A nanobody against a bacterial epimerase/dehydratase protein

The target was a bacterial NAD-dependent epimerase/dehydratase domain-containing protein: MLLEEMAAGTVEALIGRAPEFYGPGKTKSWSNVLVFDRIRAGKRPFVPVSASTRRSLIWTPDAGRALALLGNTPDAFGQTWHLPIDQNRLTYRQMIEIASQVTDRKIRYTVLPRAAFVAGARFVPALREANELLPRYRGDNLFDTSRFAERFPDFRVTSYRRGIEEILTQS

The starting binder was a 116-residue nanobody: QVQLQESGGGLVQAGGSLRLSCAASGNTFDILAMGWYRQAPGKEREFVAGIDFFSTGYADSVKGRFTISRDNAKNTVYLQMNSLKPEDTAVYYCAAYMLPSGRLYWGQGTQVTVSS

In silico complex, binder last:
């Protein structure tokens, strides 16, 4: 049935685009793996490429809520949406400072240059694809979600502070 | 400082299967990726399969026959080797790519012998 409807051109797609995820549990993202999960485990965080550029991150539960809202909105179909994020972007340095406040610990971190990942790609081909994304960390990541915000002005996003608090206070 | 312990090697007839395991201990939080390499007699060590937090990769010679997987709770990676050929005979080494050093660390190796 779905394939027949797609072949007949009667199915409208709903596409949500997102920047890098971060979130609770076993969220698979560079921010979780290198920064937040290490902090939660009492380990020194590794910051990819730069600690001083602003990041656009999307809270995984917010992405789910936004997709559910779009899926229940008939006029959202047939379009591509940028999913909503907290527009008060932080650098990794600022996120780690929040983590220090939440955990009441001084958290020292290590910035990993792109070269560290390139060396690994010579021996583990799976890293080669990951390394193509690392140059994006040298500049501010400005993910525009204004269209979603204009259409759904009452949709509340999780702030970066609250998301970081939730990651670090979960057992 | 990470320690890698391979197991599961042995003798098997062509067409058979083996499952290799590599348990990591010590500084496992600094592991970004793990993989398997092999070295046949008279040949250079070559990549077989690798796994990181996002993806897996395989050498062309083993695609479709070998599967790498990871149990994060046990800090263990596995190499399921199916449809084995005599050409797969080698010492198989587990490797871990470590941060922040950016270096590969190696296990002791386990022998896999595929008889015709």
């Amino acid at each position: 049935m779905l394939l027949e409807e797609m072949a007949a051109g009667t199915v409208e797609a709903l596409i949500g685009r997102a920047p890098e995820f971060y979130g609770p549990g076993k969220t698979k993202s560079w921010s979780n793996v290198l920064v937040f999960d290490r902090i939660r485990a009492g380990k020194r965080p590794f910051v990819p490429v730069s600690a001083s550029t602003r990041r656009s991150l999307i809270w995984t539960p917010d992405a789910g809520r936004a997709l559910a809202l779009l899926g229940n909105t008939p006029d959202a179909f047939g379009q591509t949406w940028h999913l909503p994020i907290d527009q008060n972007r932080l650098t990794y340095r600022q996120m780690i400072e929040i983590a220090s406040q939440v955990t009441d610990r001084k958290i020292r971190y290590t910035v990993l240059p792109r070269a560290a990942f390139v060396a690994g790609a010579r021996f583990v081909p799976a890293l080669r694809e990951a390394n193509e994304l690392l140059p994006r960390y040298r500049g501010d990541n400005l993910f525009d979600t204004s269209r979603f915000a204009e259409r759904f002005p009452d949709f509340r996003v999780t702030s970066y502070r609250r998301g970081i608090e939730e990651i670090l206070t979960q057992s | 400082q990470v320690q890698l312990q391979e197991s599961g090697g042995g003798l098997v007839q062509a067409g058979g299967s083996l499952r290799l395991s590599c348990a990591a201990s010590g500084n496992t939080f600094d592991i970004l990726a793990m993989g398997w390499y092999r070295q046949a007699p008279g040949k250079e060590r070559e990549f077989v399969a690798g796994i990181d937090f996002f993806s897996t990769g395989y050498a062309d010679s083993v695609k479709g026959r070998f599967t790498i997987s990871r149990d994060n709770a046990k800090n263990t990676v596995y190499l399921q080797m199916n449809s084995l050929k005599p050409e797969d005979t080698a010492v198989y080494y587990c490797a871990a790519y470590m941060l922040p050093s950016g270096r590969l660390y190696w296990g002791q190796g386990t022998q896999v012998t595929v008889s015709s």

The site was mostly helical and largely hydrophobic. It included the target's K28 to V33 stretch, a basic edge at R38 and K43, the strand residues F46 and L112, and a run of helix and loop from A116 to L127. All three of the nanobody's binding loops (CDRs) reached it, as did part of the framework. Numbering is sequential along each chain and follows no antibody scheme.

No experiment backs the structures or binding outcomes here; all are computed predictions. Every mutation was in the binder, and each mutant was built on, and compared with, the best design so far.

The first mutant was F54N+Y97T+L99Y. The binder's F54 had rested on target K28, S29 and W30, Y97 had touched G120 and hydrogen-bonded to the A116 backbone, and L99 had lain against F46 and L112. The mutant was predicted to bind far more weakly and had no reliable pose. Losing the rings at 54 and 97 may have stripped away too much packing, though no single mutation could be blamed.

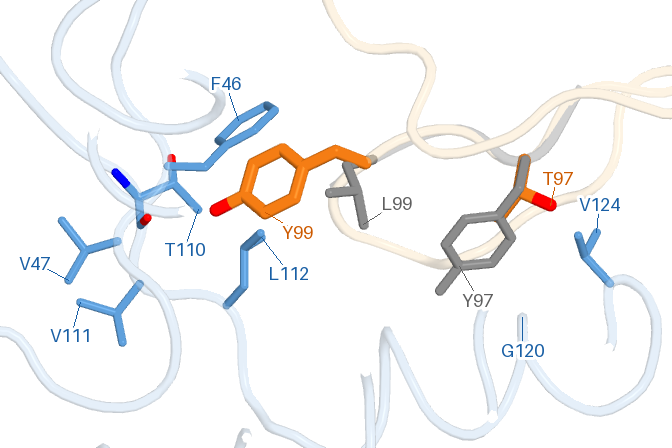
L99Y and Y97T overlaid on the earlier pose near target F46, L112 and G120, with old side chains gray, new ones orange and target residues blue. In every panel, a dashed line is a polar contact in that particular model; the text goes by what most predictions agree on, which may be fewer bonds.

In G50L+D52M+Y97L, the Y97 ring was replaced along with G50, which had grazed target V124, and D52, which had leaned on target L127. The modelled interaction got much weaker, so the starting design stayed. With no trustworthy pose, there were no new contacts to explain why.

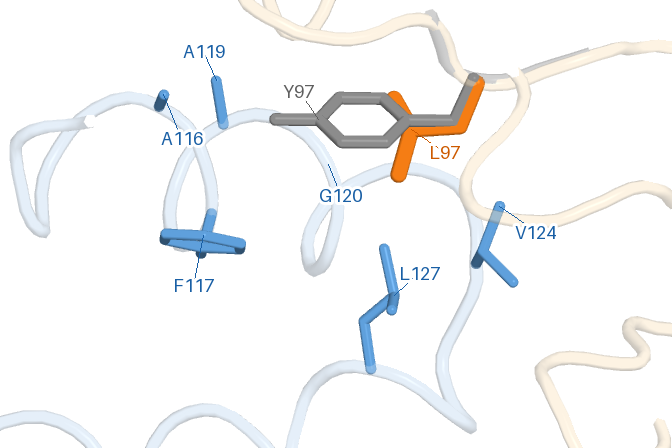
Y97L overlaid on the earlier pose, near target A116, G120 and V124.

Next came F29Y+G50N+G57N. The binder's F29 had touched target A41 and K43 and hydrogen-bonded through its backbone to R38, while G50 and G57 had only brushed V124 and A126, respectively. This mutant was expected to be a stronger binder and became the best design so far. Y29 kept the old contacts and also packed against R38, N50 hydrogen-bonded to the target's F123 backbone, and N57 met P125. Side chains in place of the glycines plausibly filled unused space, but the gain belonged to the set as a whole.

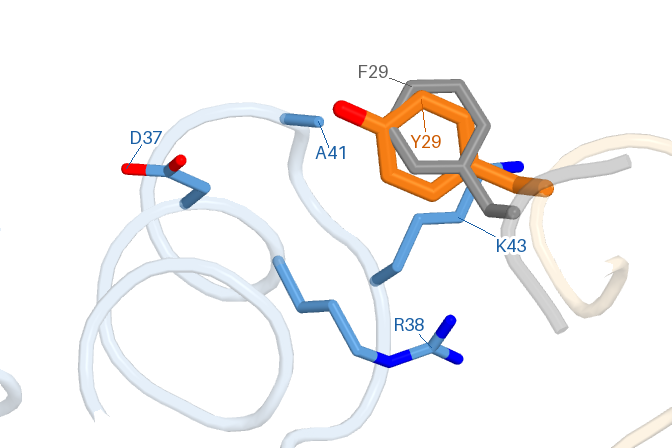
F29Y beside target R38, A41 and K43.

L99A shortened the leucine that had sat on target F46 and L112. Predicted binding was weaker, and the leucine stayed. A99 reached only F46, and although the binder's D30 picked up a contact there too, its L32 lost target W30 and L127. A methyl group was probably too small for this hydrophobic patch.

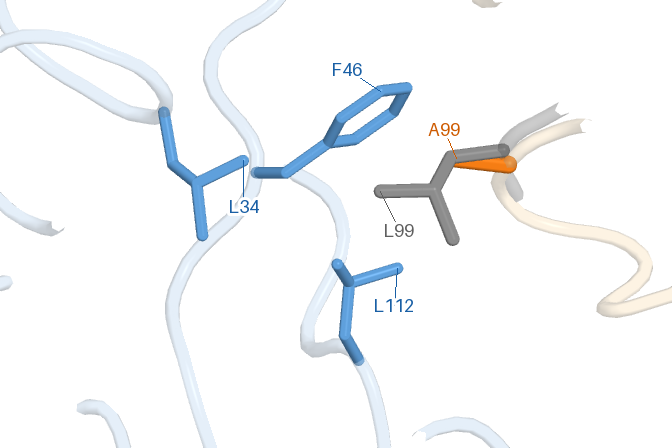
L99A with target L34, F46 and L112.

D30E+L32Y+N57G altered the aspartate that formed a salt bridge with target R38, the leucine on W30 and L127, and the asparagine on P125. It was expected to be a far weaker binder and was dropped. No dependable pose emerged, so crowding by the larger side chains at 30 and 32 was only one possible cause.

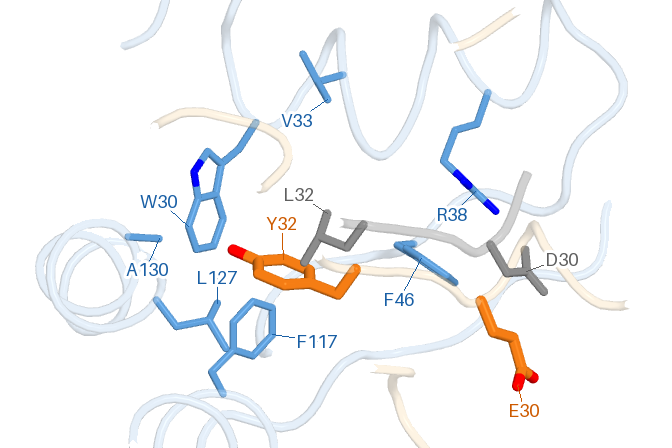
L32Y and D30E near target W30, R38 and L127.

L32K+N50V+L99W changed the same L32, together with N50, bonded to the target's F123 backbone, and L99, on F46 and L112. The modelled interaction became far weaker, and the mutant was discarded. The nanobody took a different pose, with K32 and W99 on target F21, W99 hydrogen-bonded to the A18 backbone, and V50 without a steady partner. A charge facing hydrophobic residues may have helped disfavor the original pose.

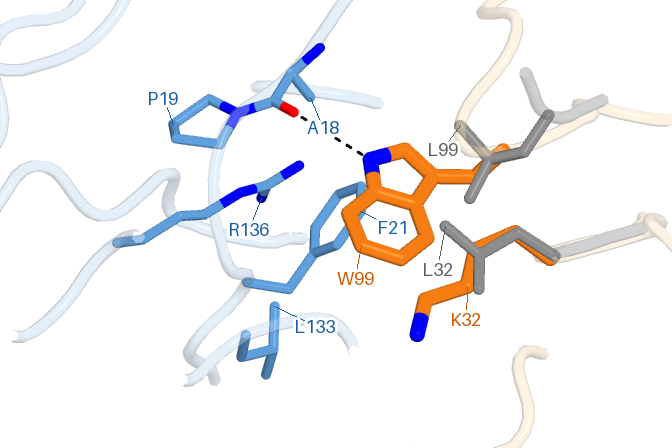
L99W and L32K near target A18 and F21, with the old binder overlaid on the new pose.

L32E+D52L+Y97K followed. L32 had still been on target W30 and L127, D52 on V124, and Y97 on G120 and V124, with hydrogen bonds to the A116 and G120 backbones. The mutant was predicted to bind much more weakly and was not kept. It could not be placed with confidence, perhaps because burying charges at 32 and 97 would cost them their water without supplying a partner.

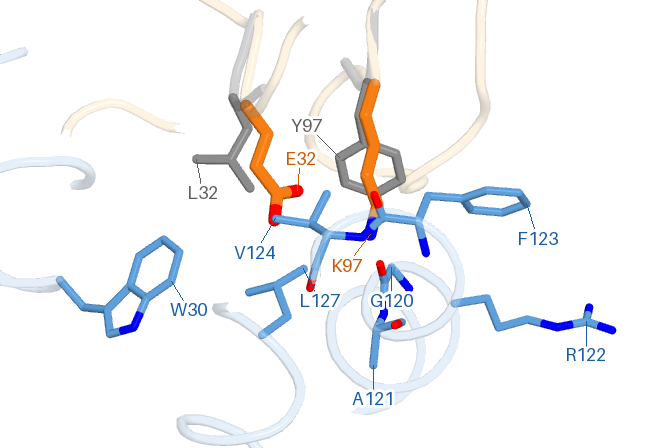
Y97K and L32E overlaid on the earlier pose, near target W30, G120, V124 and L127.

D30S+F53V+F54W replaced the salt-bridge partner of target R38 and two CDR2 rings: F53, on target V33, and F54, on K28, S29, W30 and V33. The prediction was a far weaker binder, and nothing was carried forward. S30 had no lasting contact, while V53 and W54 both touched V33 and hydrogen-bonded to K28, and W54 also packed on K28 and W30. Elsewhere, the binder's L32 left W30 and Y97 lost its bond to G120. The new hydrogen bonds apparently did not make up for these losses and the missing salt bridge.

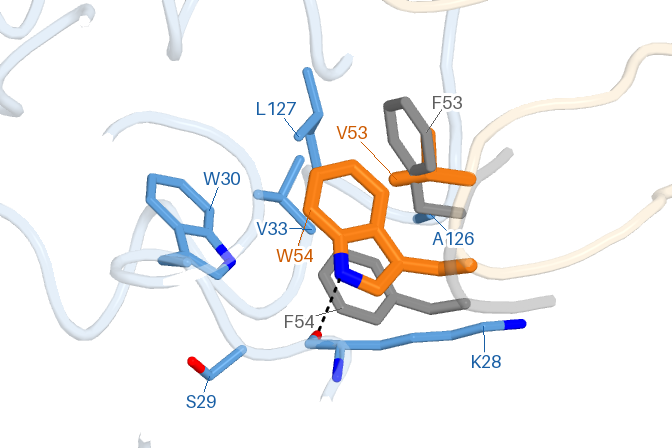
F54W and F53V with target K28, W30 and V33.

Y29L+F54W+L104H combined that same change at F54 with mutations of Y29, on target R38, A41 and K43, and L104, on target F123. The modelled interaction was much weaker, and the mutant was set aside. Its pose was too uncertain to show a cause.

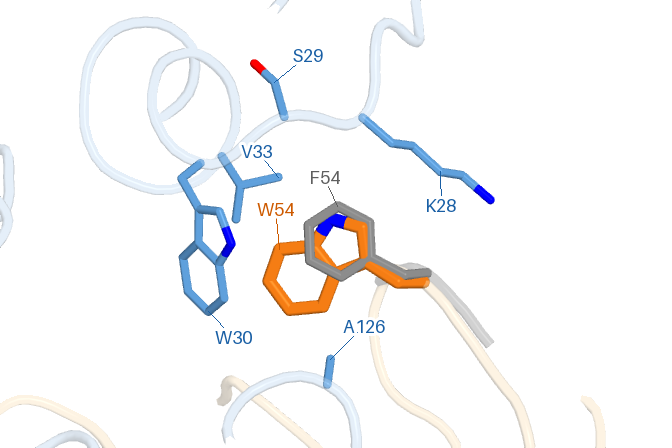
F54W beside target K28, S29, W30 and V33.

Y29D put an acid in place of the ring that had lain on target R38, A41 and K43. Predicted binding was about the same, and Y29 stayed. D29 kept the backbone hydrogen bond to R38 and formed a salt bridge with K43. At this basic edge, charge pairing seemed a fair trade for ring packing.

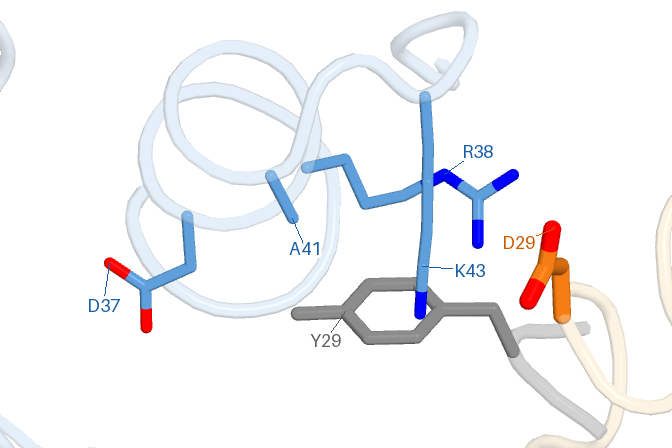
Y29D beside target R38, A41 and K43.

L32M+Y97F+L99F revisited L32, on target W30 and L127, Y97, bonded to the A116 and G120 backbones, and L99, on F46 and L112. It was predicted to bind more tightly and became the best design so far. M32 now touched F46, and F97 gave up the hydrogen bonds but packed against G120, V124 and L127. F99 kept F46 and L112 while reaching L34, A116, F117 and L127. Fuller hydrophobic packing was the likely reason, although none of these mutations was tested alone.

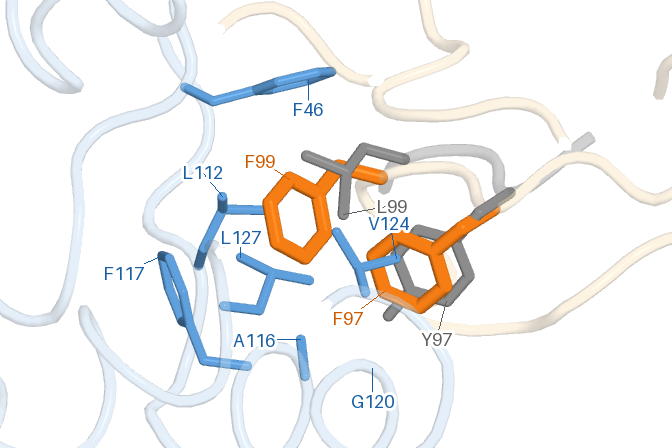
Y97F and L99F among target F46, L112, F117, V124 and L127.

F54L+F99L+L104F swapped leucines and phenylalanines. F54 had covered target K28, S29, W30, V33 and A126, F99 had held its broad patch, and L104 had touched F123. The modelled interaction got far weaker, and the swaps were rejected. L54 only skimmed K28, L99 kept just F46, and the binder's M32 and N57 lost their contacts. F104 added target V124, and the binder's F53 spread onto K28, S29 and W30, but this seemingly could not replace the missing rings.

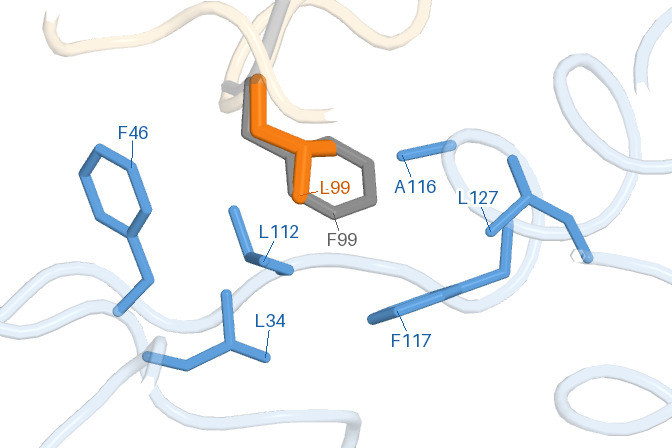
F99L with target L34, F46, L112 and F117.

F54E changed only the ring that spanned target K28, S29, W30, V33 and A126. This mutant was expected to be a much weaker binder, so F54 remained. E54 hardly reached K28 or A126 and made no salt bridge with the lysine. The binder's D30, D52 and F53 gained contacts, while M32 lost target F46. The surface around K28 appeared to need a nonpolar cover more than an opposite charge.

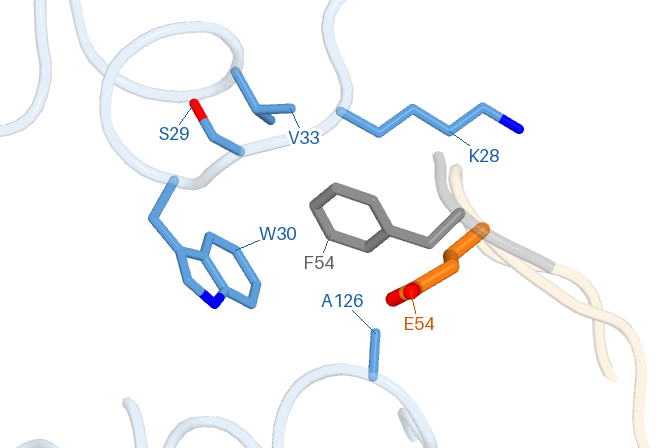
F54E near target K28, W30, V33 and A126.

P100F replaced the CDR3 proline that had rested on target F46. The result was predicted to bind far more weakly, and the proline was retained. F100 lay on target T110 and L112 instead. The binder's Y29 gained F46 and M32 moved from F46 to W30, but F99 lost F46 and D30 lost its salt bridge with R38. Proline's rigidity may have held the loop in a shape that its neighbors depended on.

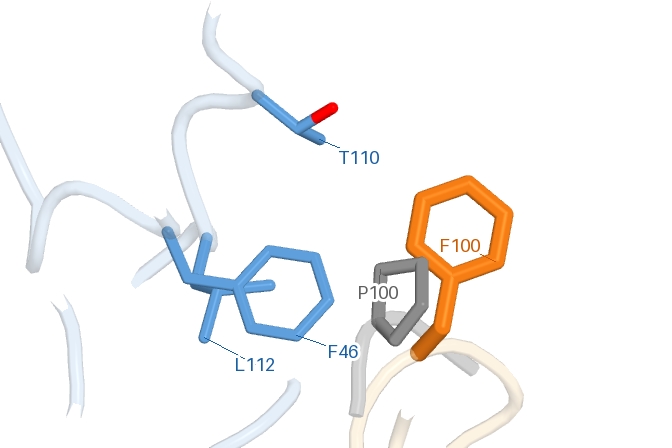
P100F with target F46, T110 and L112.

G35N added a side chain at a CDR1 position that had made no consistent contact with the target. The modelled interaction got stronger, making this the best design so far. N35 hydrogen-bonded to the backbone of target F123. Because the mutation came alone, the gain could be assigned to it, probably through that added bond.

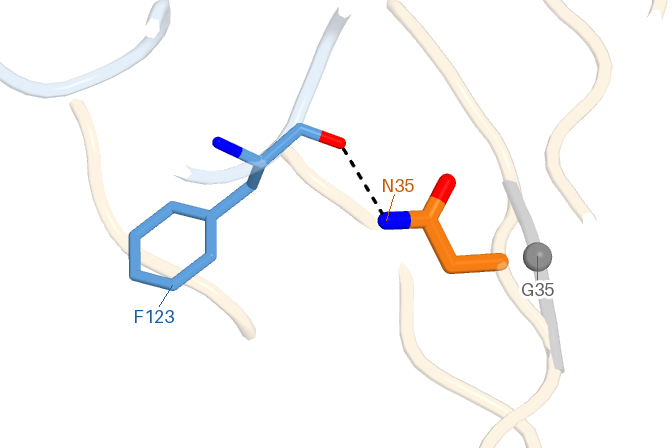
G35N beside target F123.

N35E+F54H+F97W changed that asparagine, the F54 ring on the target's K28 to V33 stretch, and F97, which had lain on G120, F123, V124 and L127. It was expected to be a far weaker binder and went no further. No convincing pose was found. A carboxylate cannot donate a hydrogen bond as an amide can, but the more polar ring at 54 or the bulkier one at 97 could equally have been responsible.

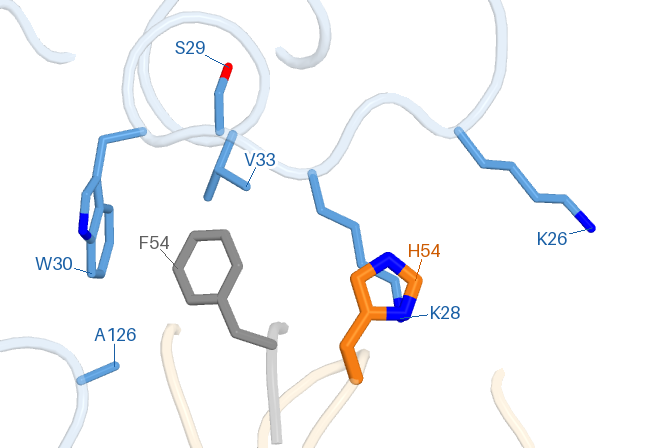
F54H overlaid on the earlier pose, near target K28, S29, W30 and V33.

F54Y added a hydroxyl to the ring on target K28, S29, W30, V33 and A126. The mutant was predicted to bind more weakly and was not adopted. Y54 kept only K28 and A126, while the binder's F53 picked up K28 and S29 and D30 met F46. The hydroxyl probably stopped the ring from settling against W30 and V33.

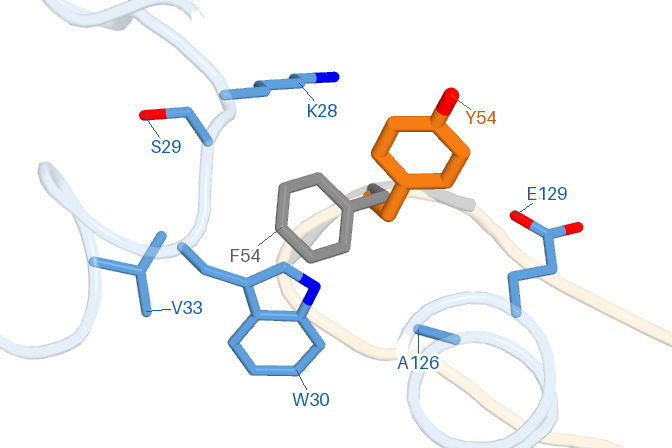
F54Y near target K28, W30, V33 and A126.

Y29F+F97Y+G102T changed Y29, on target A41 and K43 with a backbone bond to R38, F97, on G120, F123, V124 and L127, and G102, which had grazed A119. The modelled interaction got weaker, and the mutations were dropped. F29 packed on R38, A41 and K43 without the hydrogen bond, though the same residue had made it in the starting design. Y97 kept the same neighbors, and T102 only brushed A119 and F123. These contacts did not clearly explain the loss.

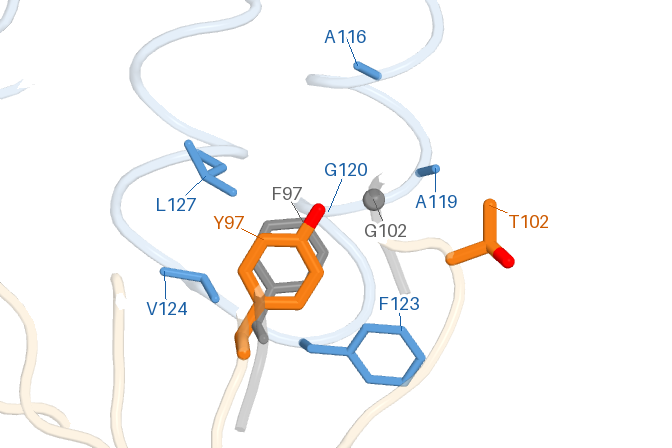
F97Y and G102T near target A119, G120, F123, V124 and L127.

The best design overall carried F29Y+L32M+G35N+G50N+G57N+Y97F+L99F. It had a confidently modelled interface and was predicted to bind far more tightly than the start. Its sequence was: QVQLQESGGGLVQAGGSLRLSCAASGNTYDIMAMNWYRQAPGKEREFVANIDFFSTNYADSVKGRFTISRDNAKNTVYLQMNSLKPEDTAVYYCAAFMFPSGRLYWGQGTQVTVSS

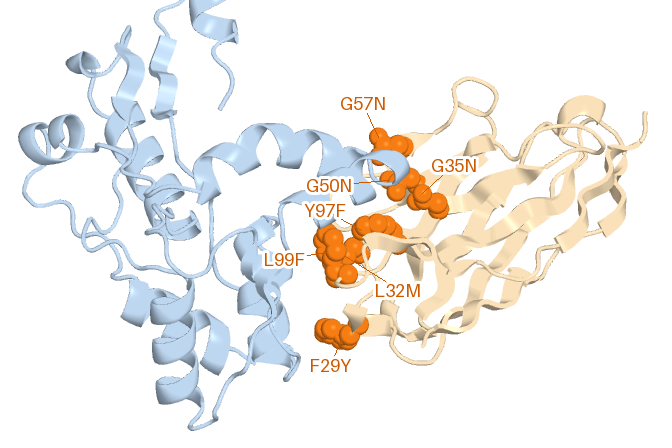
The whole final complex, with the target pale blue, the binder pale orange and the side chains that differ from the start as orange spheres.

Against this target, the predictions favored a hydrophobic core built on phenylalanines at binder positions 54, 97 and 99. F54 covered the target's K28 to V33 stretch, F97 lay along G120 to L127, and F99 filled the patch around L34, F46, L112 and F117. The evidence was most direct at 54, where even tyrosine weakened the modelled interaction, whereas F97 and F99 arrived together with M32 and shared the credit with it. Proline at 100, against target F46, was strongly preferred to phenylalanine.

Around that core, the predictions favored small polar side chains with a partner in reach. The clearest case was asparagine at binder position 35, bonded to the target's F123 backbone. The best design also kept aspartate at 30, paired with target R38, and asparagines at 50 and 57, against target P125. Position 29, at the basic edge, accepted tyrosine or aspartate about equally. The changes to avoid were an acid or an added hydroxyl at 54, a very small side chain at 99 and a bulky ring at 100. Charges at 32 or 97 also looked unfavorable, although they were only tried alongside other mutations.